The starting design was an antibody Fv directed at an XRE family transcriptional regulator from Cytophagales.

Target sequence: MTQQQFMDFFQDVLISVYANIRDLREKQGFADPEEQDYLRGRLVSYEEILELFRMSARDTGINSRELGL

Starting design: VH: QVQLVQSGAEVKKPGSSVKVSCKASGYTFHLHFTSWVRQAPGQGLEYLGYILIKKGITNYNEKFKGRVTITADKSTSTAYMELSSLRSEDTAVYYCAREDFPWGEPGGLDVWGQGTMVTVSS VL: DVVMTQSPLSLPVTLGQPASISCRSSQSLQTSLGGDELNWFQQRPGQSPRRLIYKASNRDSGVPDRFSGSGSGTDFTLKISRVEAEDVGVYYCMQDLYSPWTFGQGTKLEIK

Structure prediction before any mutation:
């Protein structure tokens, strides 16, 4: 696996993650109060996972902006 | 060079449709959200919607009640915005813009096209 | 729709003096992790808009450091520490958290 293949793979996954986050935020605009807690929980989970990647990038000396984080 | 180049100015009659093109170069087009924004003469900016080819996603401002359609062609790296049932109030400069990914989180609108003037008059 | 309200709408400024533009949203723009989804754009006469600030306070690449953004939740401010002639134009805030994305009315900055 080349570095370019890994970067293409990683960025492809990352845009899918951001697209999912937008979808969840849009659903919050019309969801019932009960469903709001579910949607918020999913959003927090996505954001926590992104933060884990950012922290790991920092700890290993990788610029997170170069990865799209 | 990252660039968005739009099609030329158009003059249209009320009730007709217009389709504006936006050709992207210098980046991986299908991995970016591409947005459309308009500006009536002497007025502010108004968001129309976006497209992301990778996920097959479009989103539209409900204000236009299905009059706006945003599409894209991956093979030519070109986005399109079509506005139907034109009214005089649709006279505006129409811009395409991309979001700041993958070099940062999507959002913002970091690169803009030069704009396409659409004039609707009888 | 989230309403974005800018003040002032017209801002005459003496060269070299500071300028401040306010933007208020009808709903909080803060995400679950505390970030704010607010952007500032500059539109010089006859040009396309240019992004200055993203996420309320992050200056875009190539934007002079005399521009700064601050605020959170519903109240945001764009400041220019010393206005230069090239800063003439209209400034817009935009929220990108809730669909549809919405802009403020614009603030026209002029040299008096």
């Amino acid at each position: 696996m080349t570095q370019q293949q890994f970067m293409d793979f990683f960025q492809d996954v990352l845009i899918s993650v951001y697209a999912n986050i937008r979808d969840l935020r849009e659903k919050q605009g019309f969801a019932d109060p009960e469903e709001q807690d579910y949607l918020r929980g999913r959003l927090v989970s996505y954001e926590e996972i992104l933060e884990l990647f950012r922290m790991s990038a920092r700890d290993t000396g990788i610029n997170s902006r170069e990865l799209g984080l | 060079q990252v660039q968005l180049v739009q099609s030329g100015a158009e003059v249209k009659k009320p009730g007709s449709s217009v389709k504006v093109s936006c050709k992207a170069s210098g980046y991986t087009f299908h991995l970016h959200f591409t947005s459309w924004v308009r500006q009536a003469p002497g007025q502010g900016l108004e968001y129309l919607g976006y497209i992301l080819i990778k996920k097959g996603i479009t989103n539209y401002n409900e204000k236009f009640k299905g009059r706006v359609t945003i599409t894209a062609d991956k093979s030519t790296s070109t986005a399109y915005m079509e506005l139907s049932s034109l009214r005089s109030e649709d006279t505006a400069v129409y811009y395409c813009a991309r979001e700041d990914f993958p070099w940062g989180e999507p959002g913002g609108l970091d690169v803009w096209g030069q704009g396409t003037m659409v004039t609707v008059s009888s | 729709d989230v309403v974005m309200t800018q003040s002032p709408l017209s801002l005459p400024v003496t060269l070299g003096q500071p300028a401040s533009i306010s933007c208020r949203s009808s709903q909080s723009l803060q995400t679950s992790l505390g970030g704010d989804e607010l952007n500032w754009f500059q539109q010089r006469p006859g040009q396309s808009p240019r992004r200055l600030i993203y996420k309320a306070s992050n200056r875009d690449s190539g934007v002079p450091d005399r521009f700064s953004g601050s605020g959170s939740g519903t109240d945001f401010t764009l400041k220019i520490s010393r206005v230069e002639a090239e800063d003439v134009g209209v400034y817009y805030c935009m929220q990108d958290l809730y669909s549809p994305w919405t802009f403020g009315q614009g603030t026209k900055l002029e040299i008096k």

Every structure and binding effect described here was computed, not measured. Numbering is sequential along each chain rather than by an antibody scheme. Binder residues are marked VH or VL, and unmarked residues are the target's.

The Fv sat on a mostly helical surface. At its centre, Arg22 lay against VH Phe33, VH Tyr50 and VL Trp101 and formed a salt bridge with VH Glu99. VH Phe101 covered Leu14, Ile15 and Tyr18, while CDR-L1 reached Glu47 and CDR-L3 met Arg25.

## Candidate 1

VH Phe33Asp was predicted to be strongly deleterious. The CDR-H1 phenylalanine had rested on Ile15, Ala19 and Arg22, and without it the Fv could not be placed reliably. This largely nonpolar patch probably suits a ring better than a small charged group, even beside an arginine.

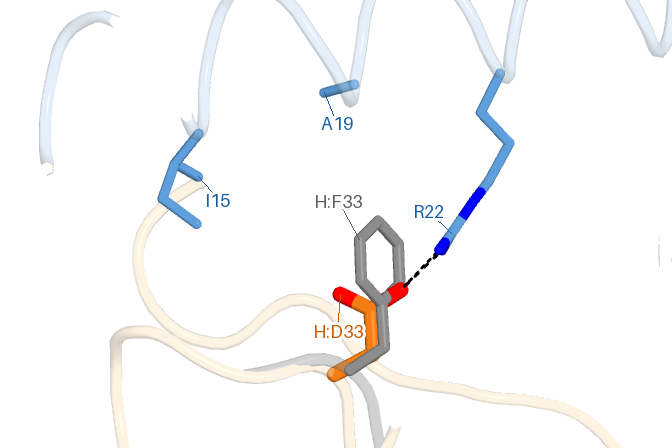
VH Phe33Asp, with the old side chain gray, the new one orange, and target Ile15, Ala19 and Arg22 blue. Here and below, any dashes link polar atoms that lie close in one sampled model; the discussion ignores those that don't recur across predictions.

## Candidate 2

VH Phe33Trp was predicted to be neutral. The indole kept the same partners and added Tyr18, suggesting room for a larger ring but no reward for it alone. The starting design remained the running best.

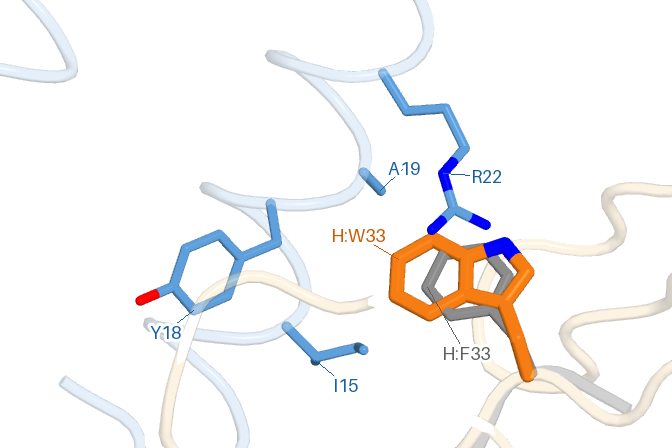
VH Phe33Trp beside target Ile15, Tyr18, Ala19 and Arg22.

## Candidate 3

VH Asn59His with VL Trp101Gln was expected to leave binding about the same and was not kept. The histidine lay against Glu26, which lost its hydrogen bonds from VH Asn59 and VH Tyr50, and the glutamine only grazed Arg22. Either those contacts mattered little or the changes offset each other.

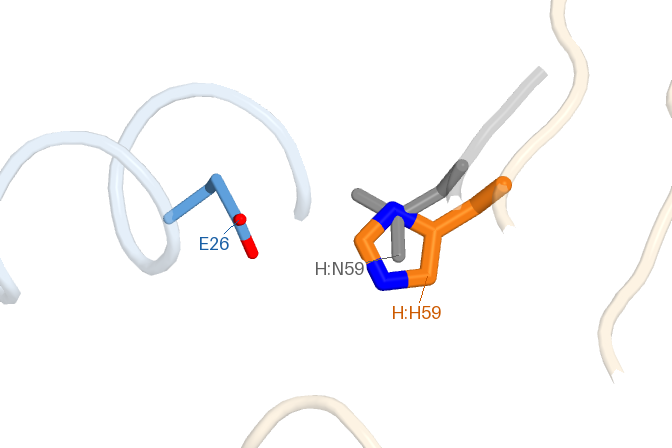
VH Asn59His beside target Glu26.

## Candidate 4

Together, VH Phe33Trp, VH Tyr50Asp, VL Leu97Tyr and VL Tyr98Gln were predicted to strengthen binding, and this candidate became the running best. The pose shifted. VH Asp50 formed a salt bridge with Arg22, replacing the tyrosine's packing there and its hydrogen bond to Glu26. VL Gln98 hydrogen-bonded to the backbone of Arg25, where its predecessor had made no lasting contact.

VL Tyr97 stayed on Arg25, and VH Trp33 rested on Arg22 alone. Elsewhere, VH Tyr47 gained a hydrogen bond to Arg22, while VH Leu52 loosened from Ile15. The gain could not be assigned to any one mutation from this comparison.

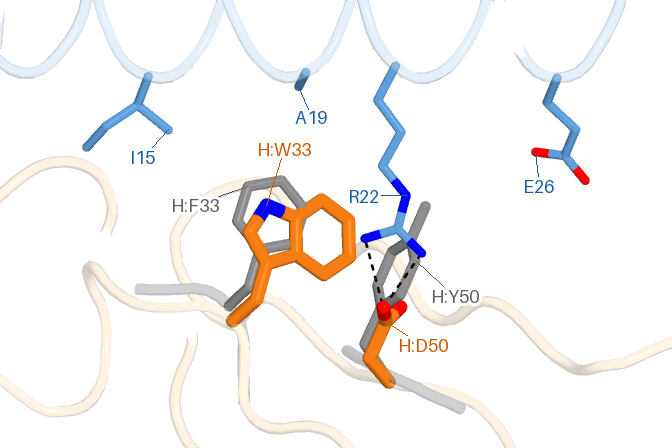
VH Phe33Trp and VH Tyr50Asp with target Ile15, Ala19, Arg22 and Glu26.

## Candidate 5

VL Trp101Phe made no appreciable difference to predicted binding and was set aside. Both rings lay against Arg22, so the smaller aromatic appeared sufficient. VH Glu105 also moved from Arg65 to Tyr18.

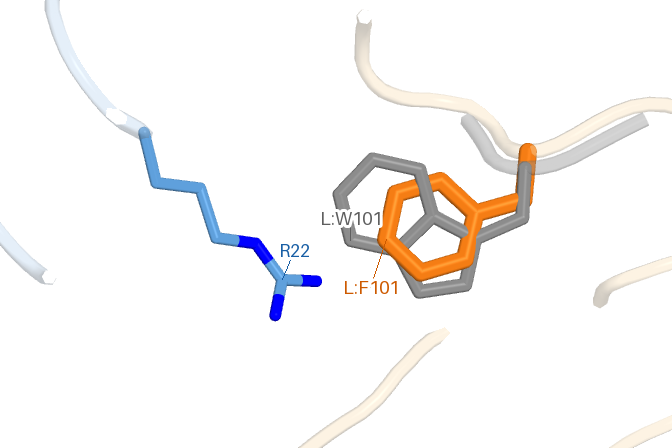
VL Trp101Phe beside target Arg22.

## Candidate 6

The combination of VH Leu31Ile, VL Ser32Thr, VL Tyr97Gln and VL Gln98Tyr was predicted to bind far worse. The original residues had provided packing on Ile15, Val44 and Arg25, plus hydrogen bonds to Glu47 and the Arg25 backbone. No dependable pose emerged to show which loss mattered.

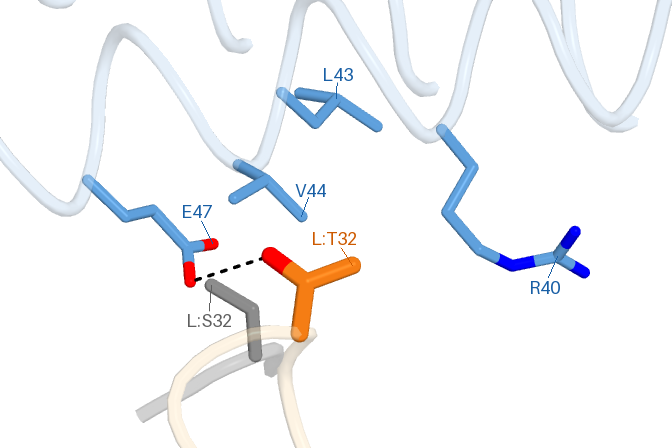
VL Ser32Thr with target Arg40, Leu43, Val44 and Glu47.

## Candidate 7

VH Leu52Pro was expected to hurt. The leucine had only brushed Ile15, and the proline held no stable contact. Other contacts rearranged, with VH Leu31 moving from Ile15 to Gln11, so proline may have altered how the loops sat.

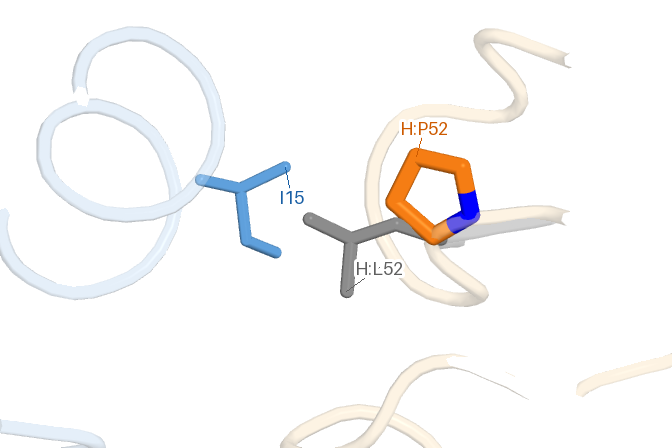
VH Leu52Pro near target Ile15, with the old binder laid onto the new pose.

## Candidate 8

VH Trp103Ala with VL Leu33Phe was predicted to be beneficial, and both entered the running best. The alanine gave up packing on Gln11 and only skimmed Ile15 and Tyr18. The phenylalanine kept the leucine's contacts with Glu47 and Glu51 and added Glu48. Meanwhile, VH Glu105 and VH Pro106 replaced VH Phe101 on Tyr18. Broader coverage by CDR-L1, a less crowded CDR-H3, or both could explain the gain.

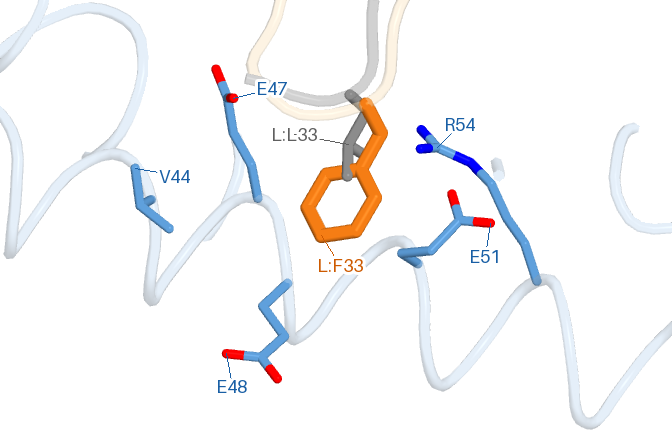
VL Leu33Phe with target Val44, Glu47, Glu48, Glu51 and Arg54.

## Candidate 9

VH Gly107Asp was predicted to weaken binding. The glycine had no persistent contact, whereas the aspartate formed a salt bridge with Arg65, but neighbouring VH Pro106 came away from Arg22. Glycine's backbone freedom may be worth more to CDR-H3 than an extra ion pair.

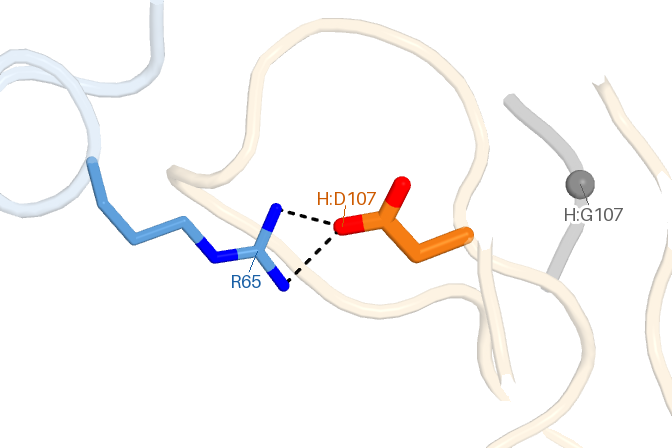
VH Gly107Asp near target Arg65, with the old binder laid onto the new pose.

## Candidate 10

With VH Leu52Val, the Fv was predicted to bind much worse. Both side chains made only glancing contact with Ile15, though VH Lys55 lost its packing on that residue. The contacts did not explain so large a penalty.

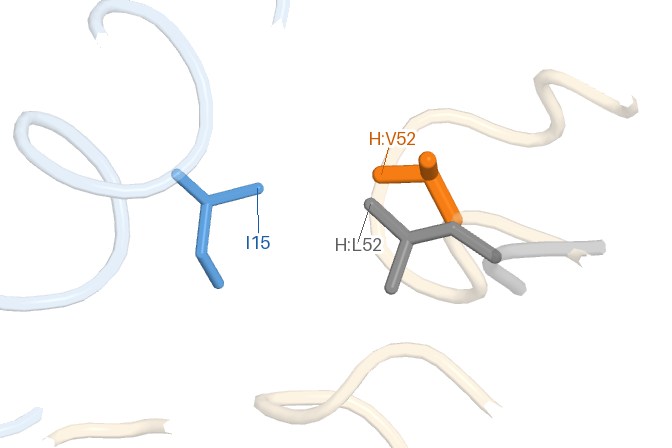
VH Leu52Val beside target Ile15.

## Candidate 11

VL Glu37Asp with VL Ser99Asp was predicted to be deleterious. VL Asp37 turned a marginal contact with Arg25 into a salt bridge, and VL Asp99 replaced a hydrogen bond to Arg22 with another salt bridge. However, VL Asp99 also sat close to Glu26, and repulsion between the acids may have outweighed both new pairs.

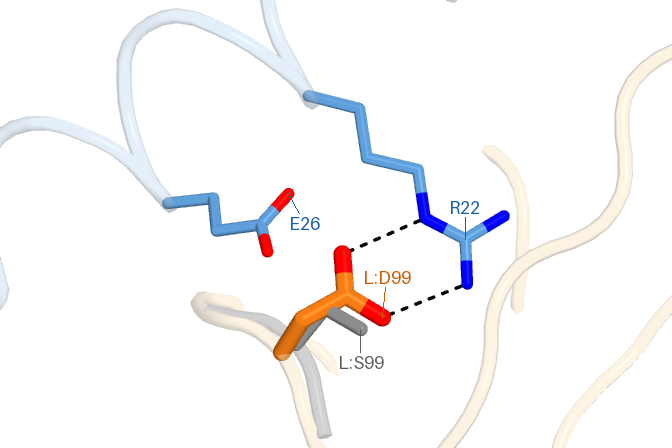
VL Ser99Asp with target Arg22 and Glu26.

## Candidate 12

VL Phe33Lys was expected to hurt binding. The lysine still lay along Glu47 and Glu51, but lost Glu48 and formed no salt bridge. Despite its charge, this patch seemed to prefer a broad ring, perhaps lying over the glutamates' methylene groups.

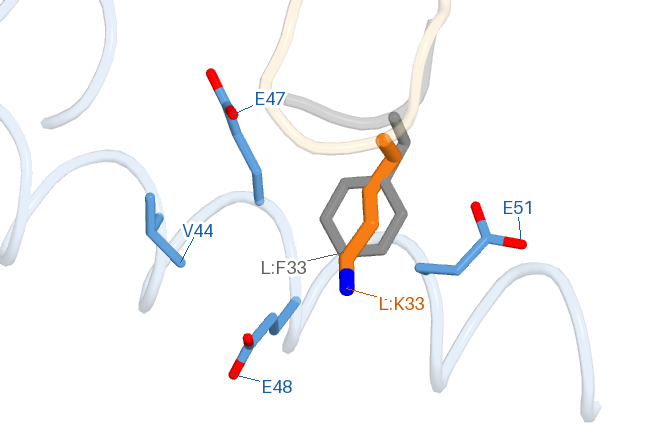
VL Phe33Lys with target Val44, Glu47, Glu48 and Glu51.

## Candidate 13

Pairing VH Glu99Tyr with VH Glu105His was predicted to be neutral, and neither was retained. The tyrosine lost the glutamate's faint contact with Arg22. The histidine exchanged packing on Tyr18 for packing and a hydrogen bond with Arg65, possibly an even trade.

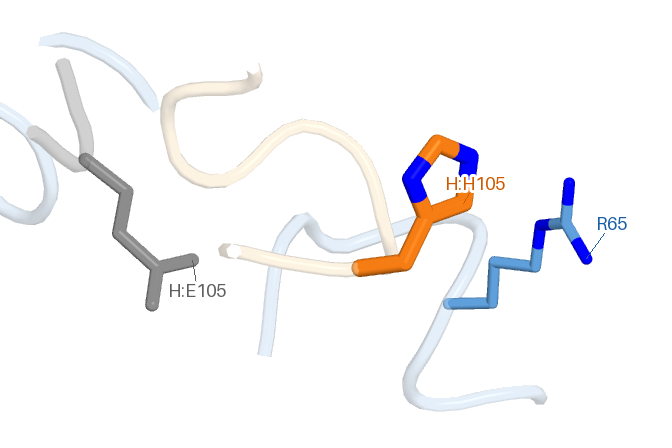
VH Glu105His near target Arg65, with the old binder laid onto the new pose.

## Candidate 14

VH Trp33Tyr, VH Asp100Pro, VL Ser32Gly and VL Tyr97Leu were jointly predicted to weaken binding. The tyrosine and leucine preserved contact with Arg22 and Arg25, respectively. The proline removed a salt bridge to Arg65, and the glycine kept only a backbone hydrogen bond to Glu47, losing the serine's side-chain bond and packing. CDR-H3 also lost contacts with Tyr18 and Arg22. Any of these losses could have contributed.

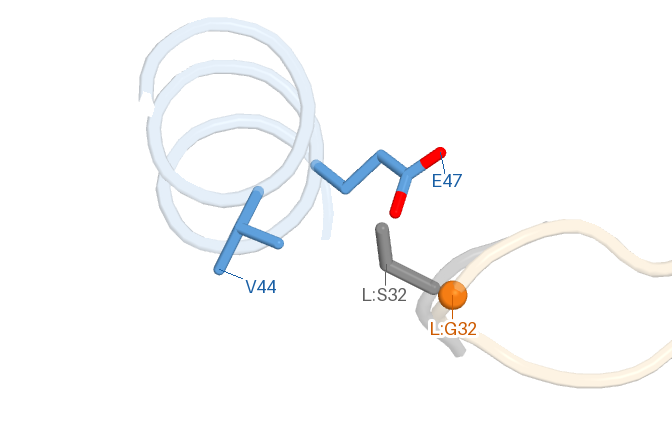
VL Ser32Gly with target Val44 and Glu47.

## Candidate 15

A candidate carrying VH Leu31Phe, VH Asp50Ser, VL Tyr97Gln and VL Trp101Ser was predicted to bind far worse. The replaced residues had lightly touched Gln11 and Ile15, held Arg22 by a salt bridge and a ring, and covered Arg25. The new pose was too uncertain to interpret, though stripping partners from both arginines was a plausible cause.

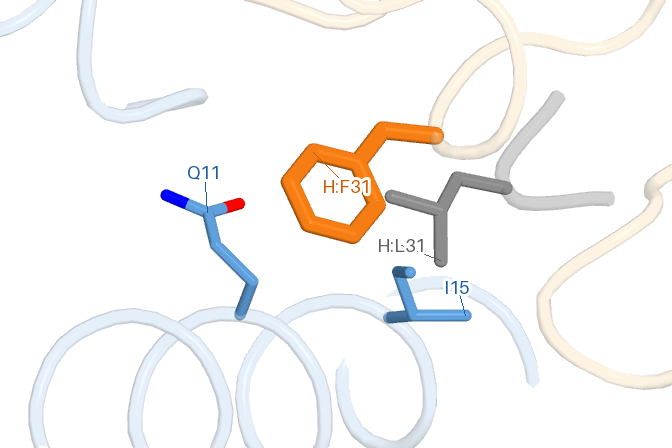
VH Leu31Phe with target Gln11 and Ile15.

## Candidate 16

The reversion VL Gln98Tyr was predicted to be deleterious. Tyrosine still lay against Arg25 but lost the hydrogen bond to its backbone. This single mutation supported a role for the glutamine introduced in candidate 4, probably through that bond.

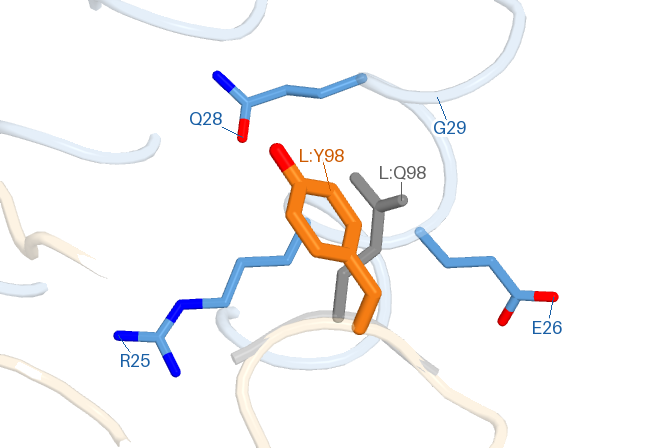
VL Gln98Tyr with target Arg25, Glu26, Gln28 and Gly29.

## Candidate 17

VH Asp50Trp was expected to help and joined the running best. The indole lay against Arg22 in place of the aspartate's salt bridge. VH Glu99 resumed its own salt bridge with Arg22, and VH Asn59 regained its hydrogen bond to Glu26, although VH Tyr47 lost its bond to Arg22. The arginine may be better served by a large ring here when another residue can supply the countercharge.

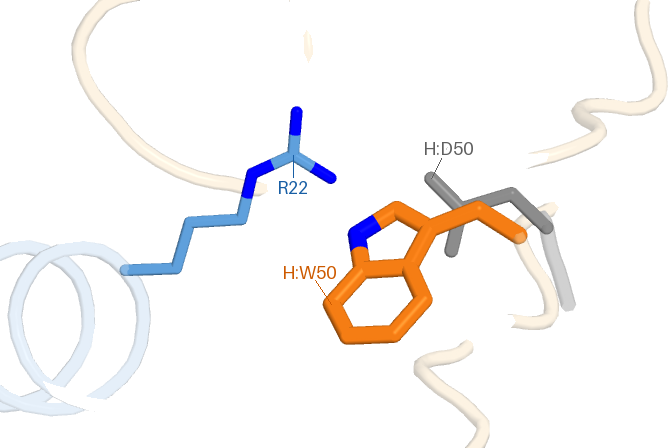
VH Asp50Trp beside target Arg22.

## The resulting design

Candidate 17 was the best overall and was predicted to bind far better than the starting design, with a confidently modelled interface. It carried Phe33Trp, Tyr50Trp and Trp103Ala in VH, and Leu33Phe, Leu97Tyr and Tyr98Gln in VL.

Final design: VH: QVQLVQSGAEVKKPGSSVKVSCKASGYTFHLHWTSWVRQAPGQGLEYLGWILIKKGITNYNEKFKGRVTITADKSTSTAYMELSSLRSEDTAVYYCAREDFPAGEPGGLDVWGQGTMVTVSS VL: DVVMTQSPLSLPVTLGQPASISCRSSQSLQTSFGGDELNWFQQRPGQSPRRLIYKASNRDSGVPDRFSGSGSGTDFTLKISRVEAEDVGVYYCMQDYQSPWTFGQGTKLEIK

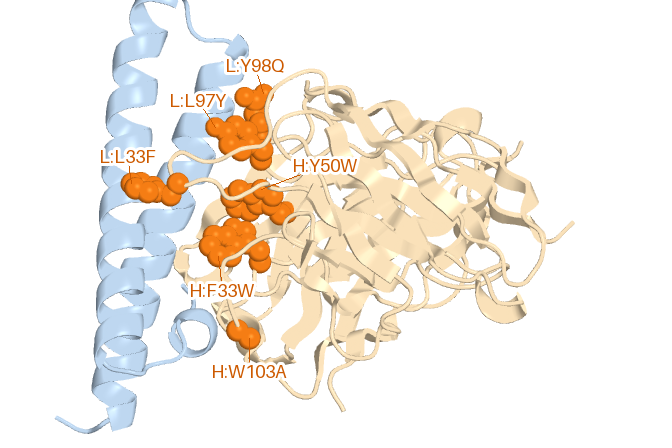
The final complex, with the target pale blue, the binder pale orange, and side chains that differ from the start as orange spheres.

The predictions favored surrounding Arg22 with aromatic rings at VH 33, VH 50 and VL 101, with VH Glu99 supplying a countercharge. At Arg25 they favored VL Gln98, whose amide reached the backbone, alongside packing from VL Tyr97. On the acidic surface of Glu47, Glu48 and Glu51, they preferred phenylalanine to lysine at VL 33, next to a hydrogen-bonding VL Ser32. CDR-H3 completed the best interface, with VH Phe101 covering Leu14, Ile15 and Tyr18, and VH Asp100 pairing with Arg65.

The predictions also favored keeping VH Leu52 and VH Gly107, although both had little target contact when mutated. They disfavored aspartate at VH 33 and, less certainly, an acid near Glu26 or the removal of several arginine partners at once. Extra salt bridges alone were a poor guide to predicted binding on this target.